# Nanobody variants against Clostridium TerB

The target was the tellurite resistance protein TerB from Clostridium, or possibly one domain of it.

Target sequence: MFLKELNKEQGLAFINLVTEFALADENIKKEEEDLIRTYMKELDLEEEELGNLSYEESIKTIKNSSEKVKNIVYFELVRIGLVDEDYDIEEVDFLEKISKDLNISRAKKIQVANCFYNFSEKDGEAKLEEMAKDIIG

Starting nanobody: EVQLVESGGGLVQPGGSLTLSCAASGFNFYNAHMAWYRQAPGKKRELVAGVLSSGMANYMDSVKGRFTISRDNAKNSVYLQMNSLRAEDTAVYYCAARVVLFEPNTYWGQGTLVTVSS

The predicted pose of the binder on its target:
């Protein structure tokens, strides 16, 4: 799991960004909630630790991190947007804002999109992570 | 004590404009997700517009291009600029805040009435 490579500060920033993304249309879907709770468990974070960072503070933390950390964050944000097969315009707009704010290259964005496009039919999660390994670095 | 106090409602003619304000206190406004809802007589309360702590906004389809939501974190305030008002915009407008993860609209204001009539 790529999230294990994040330190605590990076993990809090990631959860804040993912929560903001899921709320783009004022509605957290059950599948998104379940995935966010899984993320928190993997990061060893409690719900009481959340809500202390602004969007801008979260972006600054991730932007100042390694390229690998930025790629992990972007990859997982794309993943949560696809969890319920319903990809709305607000989520697309927010993902674009985050990618711009983190300086994710166009080439990297295309690589991540192709990874999920080629995966989405019948492969397991372990296969997805295997496919993503070279993209993340 | 949490308070959301709406103001700016009133009577306006079709095609007119109003600005609604919501003053918030008693919680961490900076990290809260804020929204405006409305409820017309005999109808369910519906989301009109929301604004995330990031400043990203969303709108229901029928108000897109006519309404603008904004927030001023220094004043703990949220605004709804309503332009090109129509009779169907007549409703009580409510400010709402989400401050608890996974619980929508943790706090609600008392509402302010907007009437669009000739």
């Amino acid at each position: 799991m790529f999230l294990k490579e994040l330190n605590k500060e990076q993990g809090l920033a990631f959860i804040n960004l993912v929560t903001e993304f899921a709320l783009a249309d004022e509605n957290i879907k059950k599948e998104e909630e379940d995935l966010i709770r899984t993320y928190m468990k993997e990061l060893d974070l409690e719900e009481e630790e959340l809500g202390n960072l602004s969007y801008e503070e979260s972006i600054k933390t991730i932007k100042n991190s390694s390229e690998k950390v930025k790629n992990i964050v972007y990859f997982e944000l794309v993943r949560i947007g696809l969890v319920d097969e319903d990809y709305d315009i607000e989520e697309v707009d927010f993902l674009e804002k985050i990618s711009k704010d983190l300086n994710i290259s166009r080439a990297k964005k295309i690589q991540v999109a192709n990874c999920f496009y080629n995966f989405s039919e019948k492969d397991g999660e372990a296969k997805l992570e295997e496919m993503a390994k070279d993209i993340i670095g | 004590e949490v308070q959301l106090v709406e103001s700016g409602g009133g009577l306006v003619q079709p095609g007119g404009s109003l600005t609604l304000s919501c003053a918030a206190s008693g919680f961490n406004f900076y990290n809260a997700h804020m929204a405006w809802y409305r409820q017309a007589p005999g109808k369910k309360r519906e989301l009109v517009a929301g604004v995330l702590s990031s400043g990203m906004a969303n709108y229901m389809d029928s108000v897109k291009g006519r309404f603008t939501i904004s927030r001023d974190n220094a004043k703990n305030s949220v605004y709804l600029q309503m332009n090109s008002l129509r009779a169907e915009d007549t409703a009580v407008y409510y400010c709402a805040a989400r401050v608890v993860l996974f619980e929508p609209n943790t706090y609600w204001g008392q509402g302010t009435l907007v009437t669009v009539s000739s």

The site on TerB combined helical surfaces around E20, E33, Y55 and F94 with the loops D25 to I28 and G51 to S54. Numbering runs sequentially along each chain and follows no antibody scheme. Every structure and binding effect described here was computed, not measured. Each mutant was built on, and compared with, the best design so far, called the incumbent.

## Across the three binding loops

The first mutant carried M56->F in CDR2. The starting nanobody had no reliable pose on TerB, so the contacts of M56, like those of all its residues, were unknown. Predicted affinity stayed about level, and the change was not kept. F56 lay against target A24, E90, D93 and F94, contacts that brought no evident advantage.

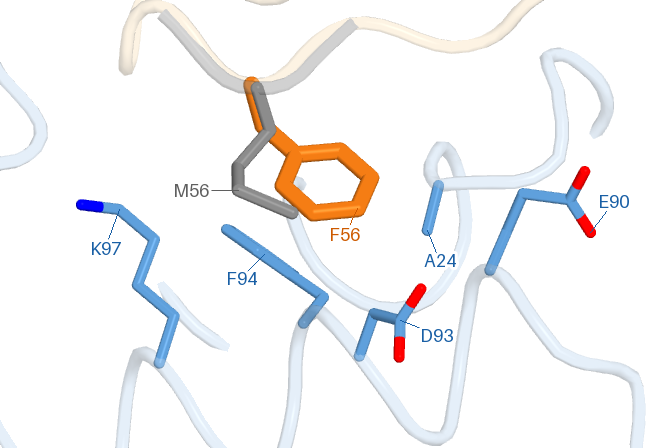
M56->F is shown with the old side chain in gray, the new one in orange, and target A24, E90, D93, F94 and K97 in blue. Each close-up shows one of several predicted models, with close polar atoms joined by dashes; the text counts only contacts that most of the models share.

N31->L in CDR1 was paired with R98->W in CDR3, replacing two polar side chains with hydrophobic ones. Predicted affinity was lower. The mutant could not be placed with confidence, and neither change could be singled out as the cause.

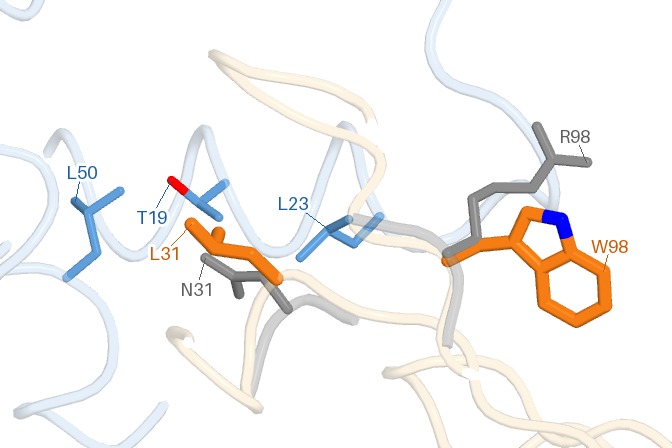
N31->L and R98->W appear near target T19, L23 and L50, with the old binder laid onto the new pose.

N31->R put a long, positive side chain into CDR1. This lowered predicted affinity. The pose remained uncertain, leaving no contacts to explain why.

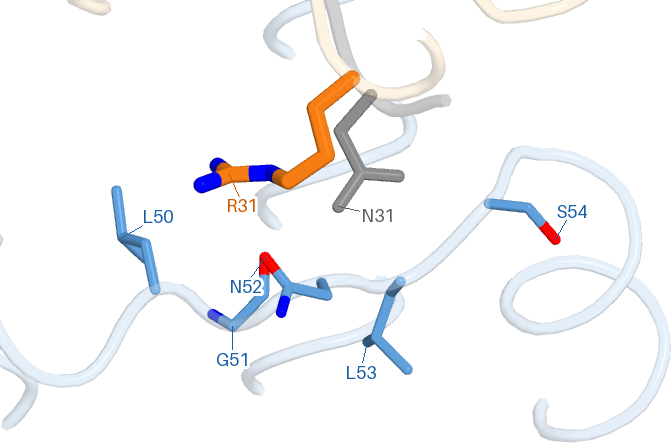
N31->R is drawn with the target loop from L50 to S54.

In CDR3, L101->D exchanged a hydrophobic side chain for an acid, and predicted affinity fell. Added negative charge may suit this acidic target poorly, though there was no dependable pose to support that idea.

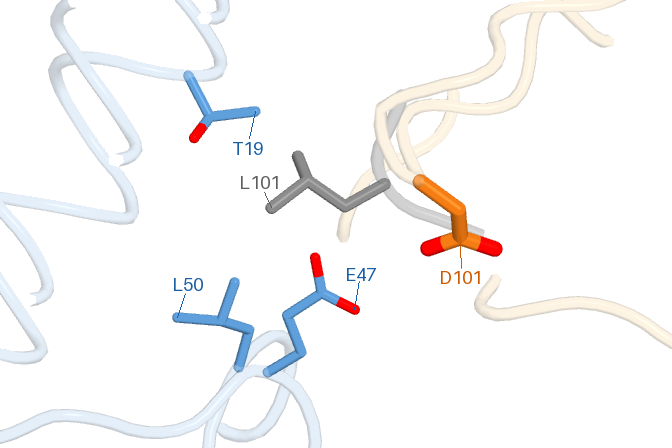
L101->D is shown with target T19, E47 and L50.

L52->I moved the branch point of a CDR2 side chain closer to the backbone. The mutant had lower predicted affinity, and its placement was too uncertain to interpret.

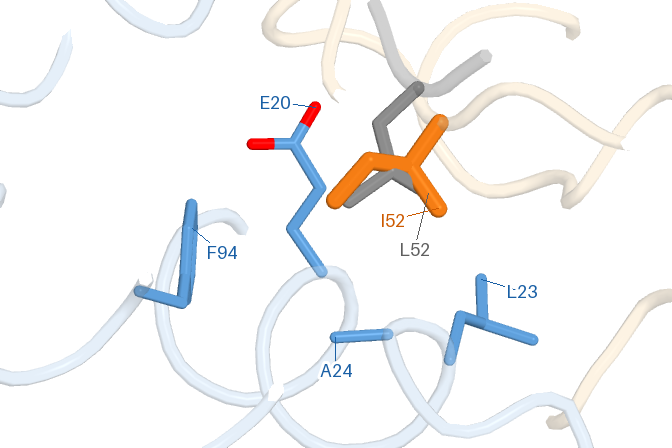
L52->I appears beside target E20, L23, A24 and F94.

Next door, S53->H replaced a small hydroxyl-bearing side chain with a polar ring. Predicted affinity came out lower, again without a trustworthy pose.

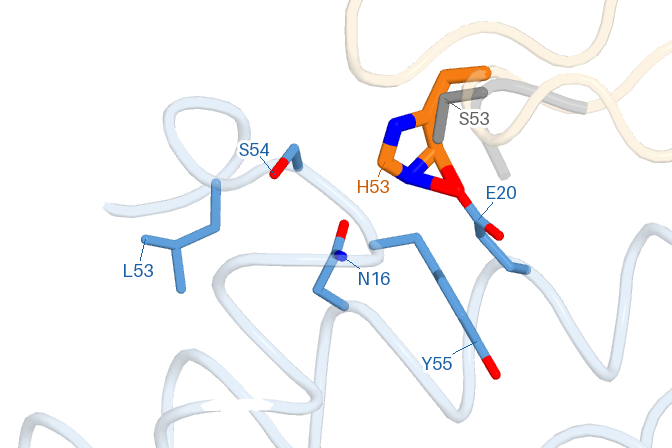
S53->H is drawn with target N16, E20, L53, S54 and Y55.

S53->F placed a nonpolar ring at the same position. It too gave lower predicted affinity. A rigid ring may fit badly here, but the contacts were unresolved.

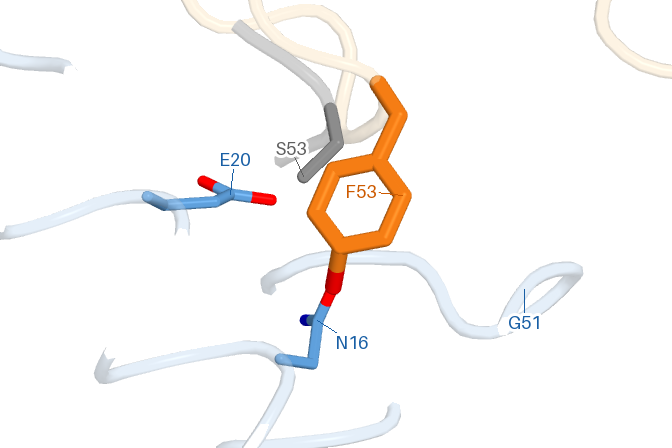
S53->F is shown near target N16, E20 and G51, with the old binder superimposed on the new pose.

With S53->R, the side chain became long, flexible and charged. Predicted affinity was essentially unchanged, so the start remained the incumbent. R53 formed a salt bridge with target E20, hydrogen bonded to it through its own backbone, and also bonded to the backbone of target N16. These polar contacts may have offset the cost of extra bulk.

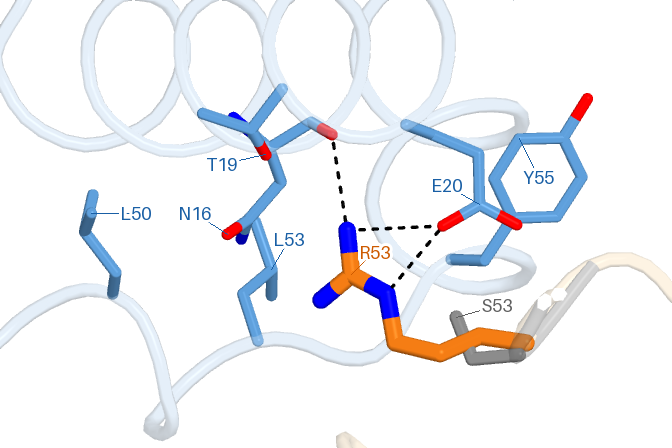
S53->R appears with target residues including N16, T19 and E20.

Another mutant combined N28->Y in CDR1 with F102->R in CDR3. Predicted affinity was far higher, and this became the incumbent, now with a defined pose. Yet Y28 only grazed target L50 and G51, and R102 only brushed target E33 and E47. A positive charge near those glutamates may have helped, but such light contacts hardly explain the size of the gain, and neither change was tested alone.

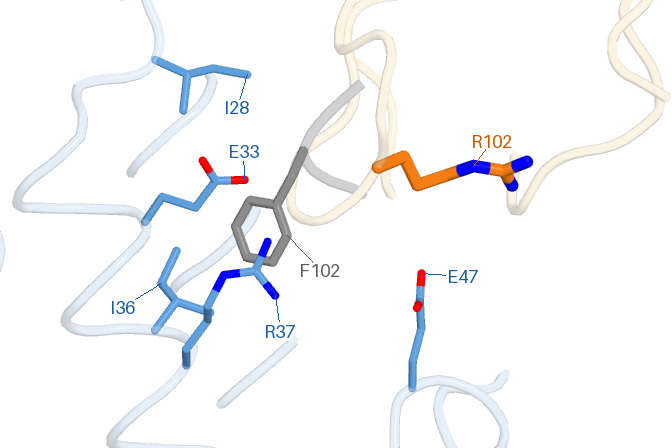
F102->R is shown with target I28, E33, I36, R37 and E47.

## The patch around target L23 and A24

Binder L52 rested on target L23, A24 and F94, and L52->V shortened it. Predicted affinity dropped sharply, and the pose became uncertain again. Valine and the earlier isoleucine both branch next to the backbone, so that shape may cover this hydrophobic patch poorly.

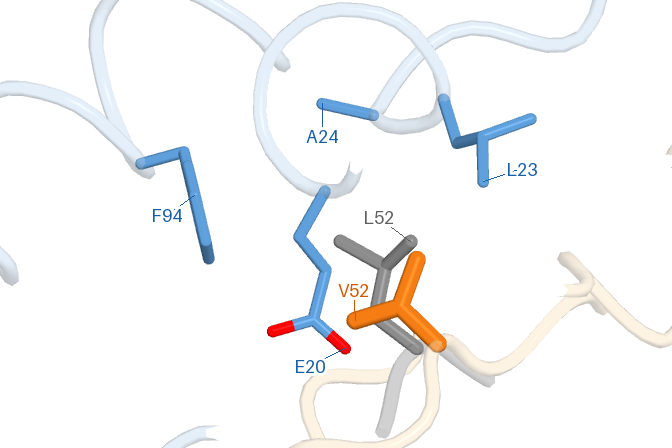
L52->V is drawn with target E20, L23, A24 and F94.

L52->W replaced the same leucine with a large aromatic group. There was little difference in predicted affinity, and leucine stayed. W52 lay against target E20, L23 and A24 and hydrogen bonded to the L23 backbone, but no longer touched F94. Elsewhere, binder N105 gained a hydrogen bond to target E33, while framework L47 lost contact with target E26. The gains and losses may have cancelled.

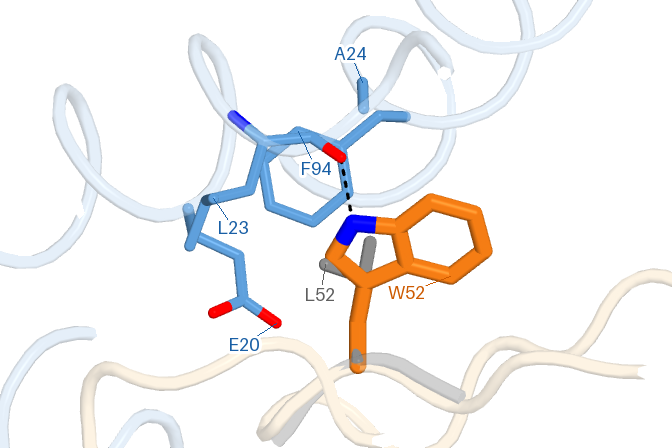
L52->W appears beside target E20, L23, A24 and F94.

H33->A trimmed a CDR1 residue that leaned on target L23. Predicted affinity rose, and the change was carried forward. A33 still touched L23, suggesting that a methyl group was enough and that the polar ring had crowded this nonpolar spot.

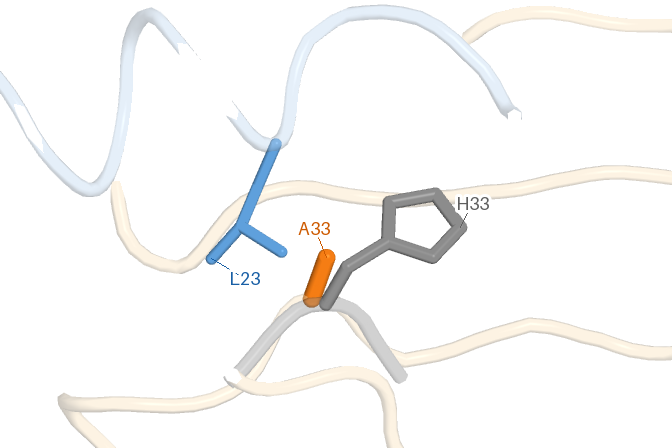
H33->A is shown with target L23.

A33->L and L52->Y then enlarged two binder residues together. A33 had touched target L23, while L52 had contacted target E20, L23, A24 and F94. The result was much lower predicted affinity. L33 still met L23, and Y52 met L23 and A24 and bonded to the A24 backbone, but its E20 and F94 contacts were gone. Binder R98 also lost its hydrogen bond to the L23 backbone. The combined bulk may have displaced the loops, though the share due to each change is unknown.

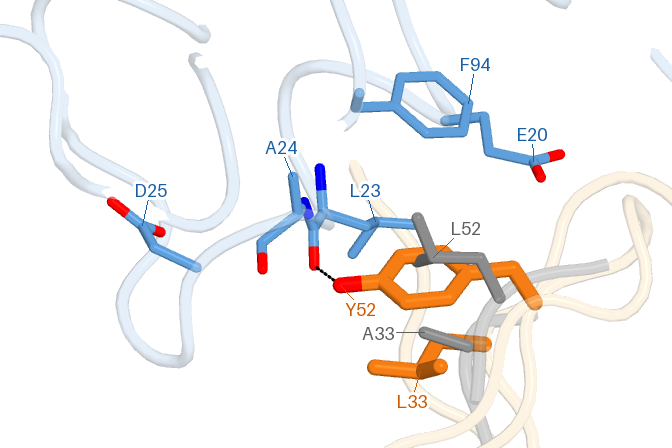
A33->L and L52->Y are drawn with target E20, L23, A24, D25 and F94.

## Target E20 and the stretch from L50 to Y55

Binder S54 hydrogen bonded to target E20 through both backbone and side chain, and sat against target Y55. Removing its side chain with S54->G lowered predicted affinity. G54 kept only the backbone bond, so the lost hydroxyl bond and packing probably mattered, perhaps along with added loop flexibility.

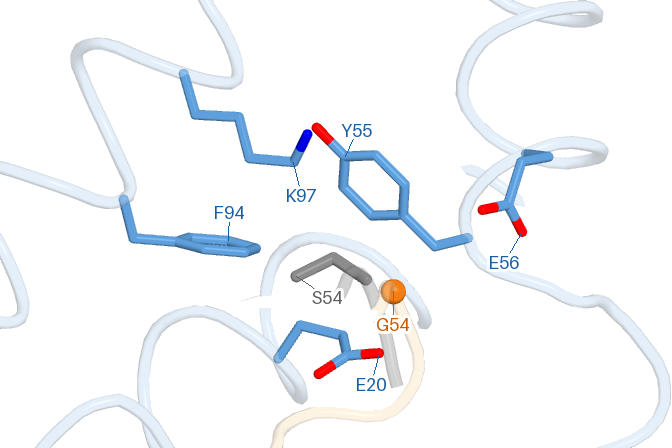
S54->G appears with target E20, Y55, E56, F94 and K97.

N31->R was tried again, now in an incumbent where N31 touched target G51. Predicted affinity was higher, making this the new incumbent. R31 lay against target L50, and the backbone of binder F29 gained a hydrogen bond to target N52. No salt bridge appeared, so better seating of CDR1 is a plausible reason. Since the same change had hurt the starting design, its benefit likely depended on the changes kept in between.

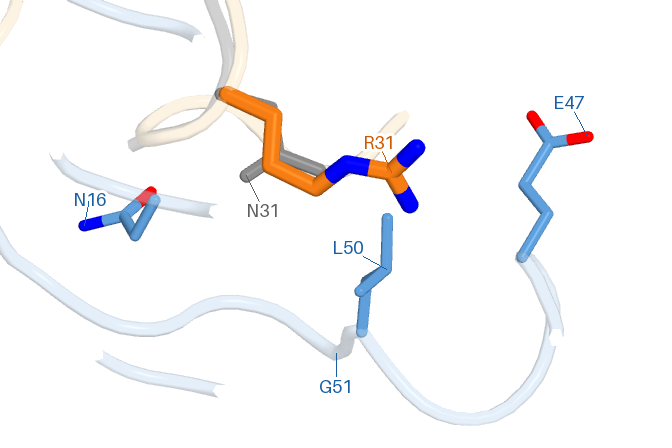
N31->R is shown with target N16, E47, L50 and G51.

F29->Q came together with S54->I. Binder F29 had supplied that backbone bond to target N52, and binder S54 had engaged target E20 and Y55. Predicted affinity fell a long way. Q29 scarcely reached N52, while I54 contacted target Y55, F94 and K97 without bonding to E20. Binder V100 gained contact with target E33, but binder L52 lost target E20 and F94, and binder S53 lost its backbone bond to E20. New packing apparently could not replace the polar network, although either change could have driven the loss.

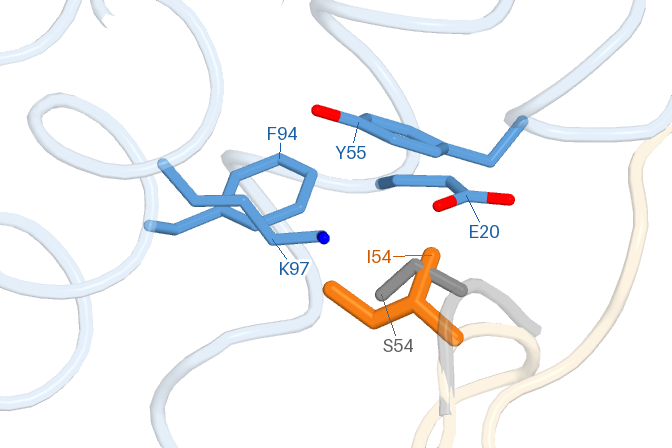
S54->I is drawn with target E20, Y55, F94 and K97.

S53->H was also revisited, with binder S53 now bonded to target E20 through its backbone and hydroxyl. Predicted affinity was far lower. H53 kept a hydrogen bond to E20, pressed against target E20, S54 and Y55, and bonded to the Y55 backbone, while binder V100 gained contact with target E33. However, the backbone bond to E20 disappeared, as did the links from binder F29 to target N52 and from binder Y30 to target L53. The ring may have pushed CDR1 out of place, consistent with both earlier rings faring poorly here.

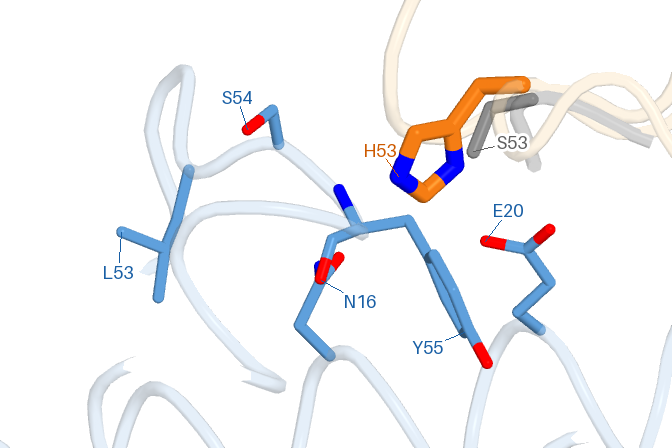
S53->H appears with target N16, E20, L53, S54 and Y55.

## The whole interface

The best design carried N28->Y, N31->R, H33->A and F102->R, and its predicted affinity was far higher than that of the start. Its interface was modelled with confidence.

Final nanobody: EVQLVESGGGLVQPGGSLTLSCAASGFYFYRAAMAWYRQAPGKKRELVAGVLSSGMANYMDSVKGRFTISRDNAKNSVYLQMNSLRAEDTAVYYCAARVVLREPNTYWGQGTLVTVSS

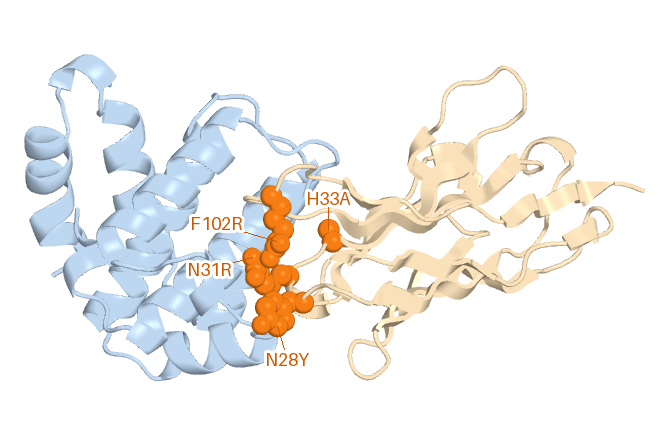
The final complex is shown with the target in pale blue, the binder in pale orange, and side chains that differ from the start as orange spheres.

The predictions favored a closely fitted hydrophobic center bordered by small polar residues. Binder L52 covered target L23, A24 and F94, with a small A33 beside L23; tryptophan was tolerated at 52 without benefit. Binder S53 and S54 held target E20 through their backbones and hydroxyls. In CDR1, Y28 through R31 followed the target stretch from L50 to S54, with F29 and Y30 making backbone bonds to target N52. Binder Y28 and R102 were favored as a pair, and R31 only in the later background.

In CDR3, R98 bonded to the backbone of target L23, D25 and E26. Binder V100 covered target T19, L23 and I28, binder L101 met target I36 and R37, and both L101 and N105 bonded to target E33. These roles rested mostly on the modelled structure, since few mutants probed them.

The predictions argued against valine or isoleucine at binder position 52, histidine at 33, enlarging 33 and 52 together, rings at 53, giving up the serine at 54, and aspartate at 101. Above all, they favored side chains that preserved the hydrogen bonds to target E20, N52 and the L23 backbone over bulkier ones that added contacts at their expense.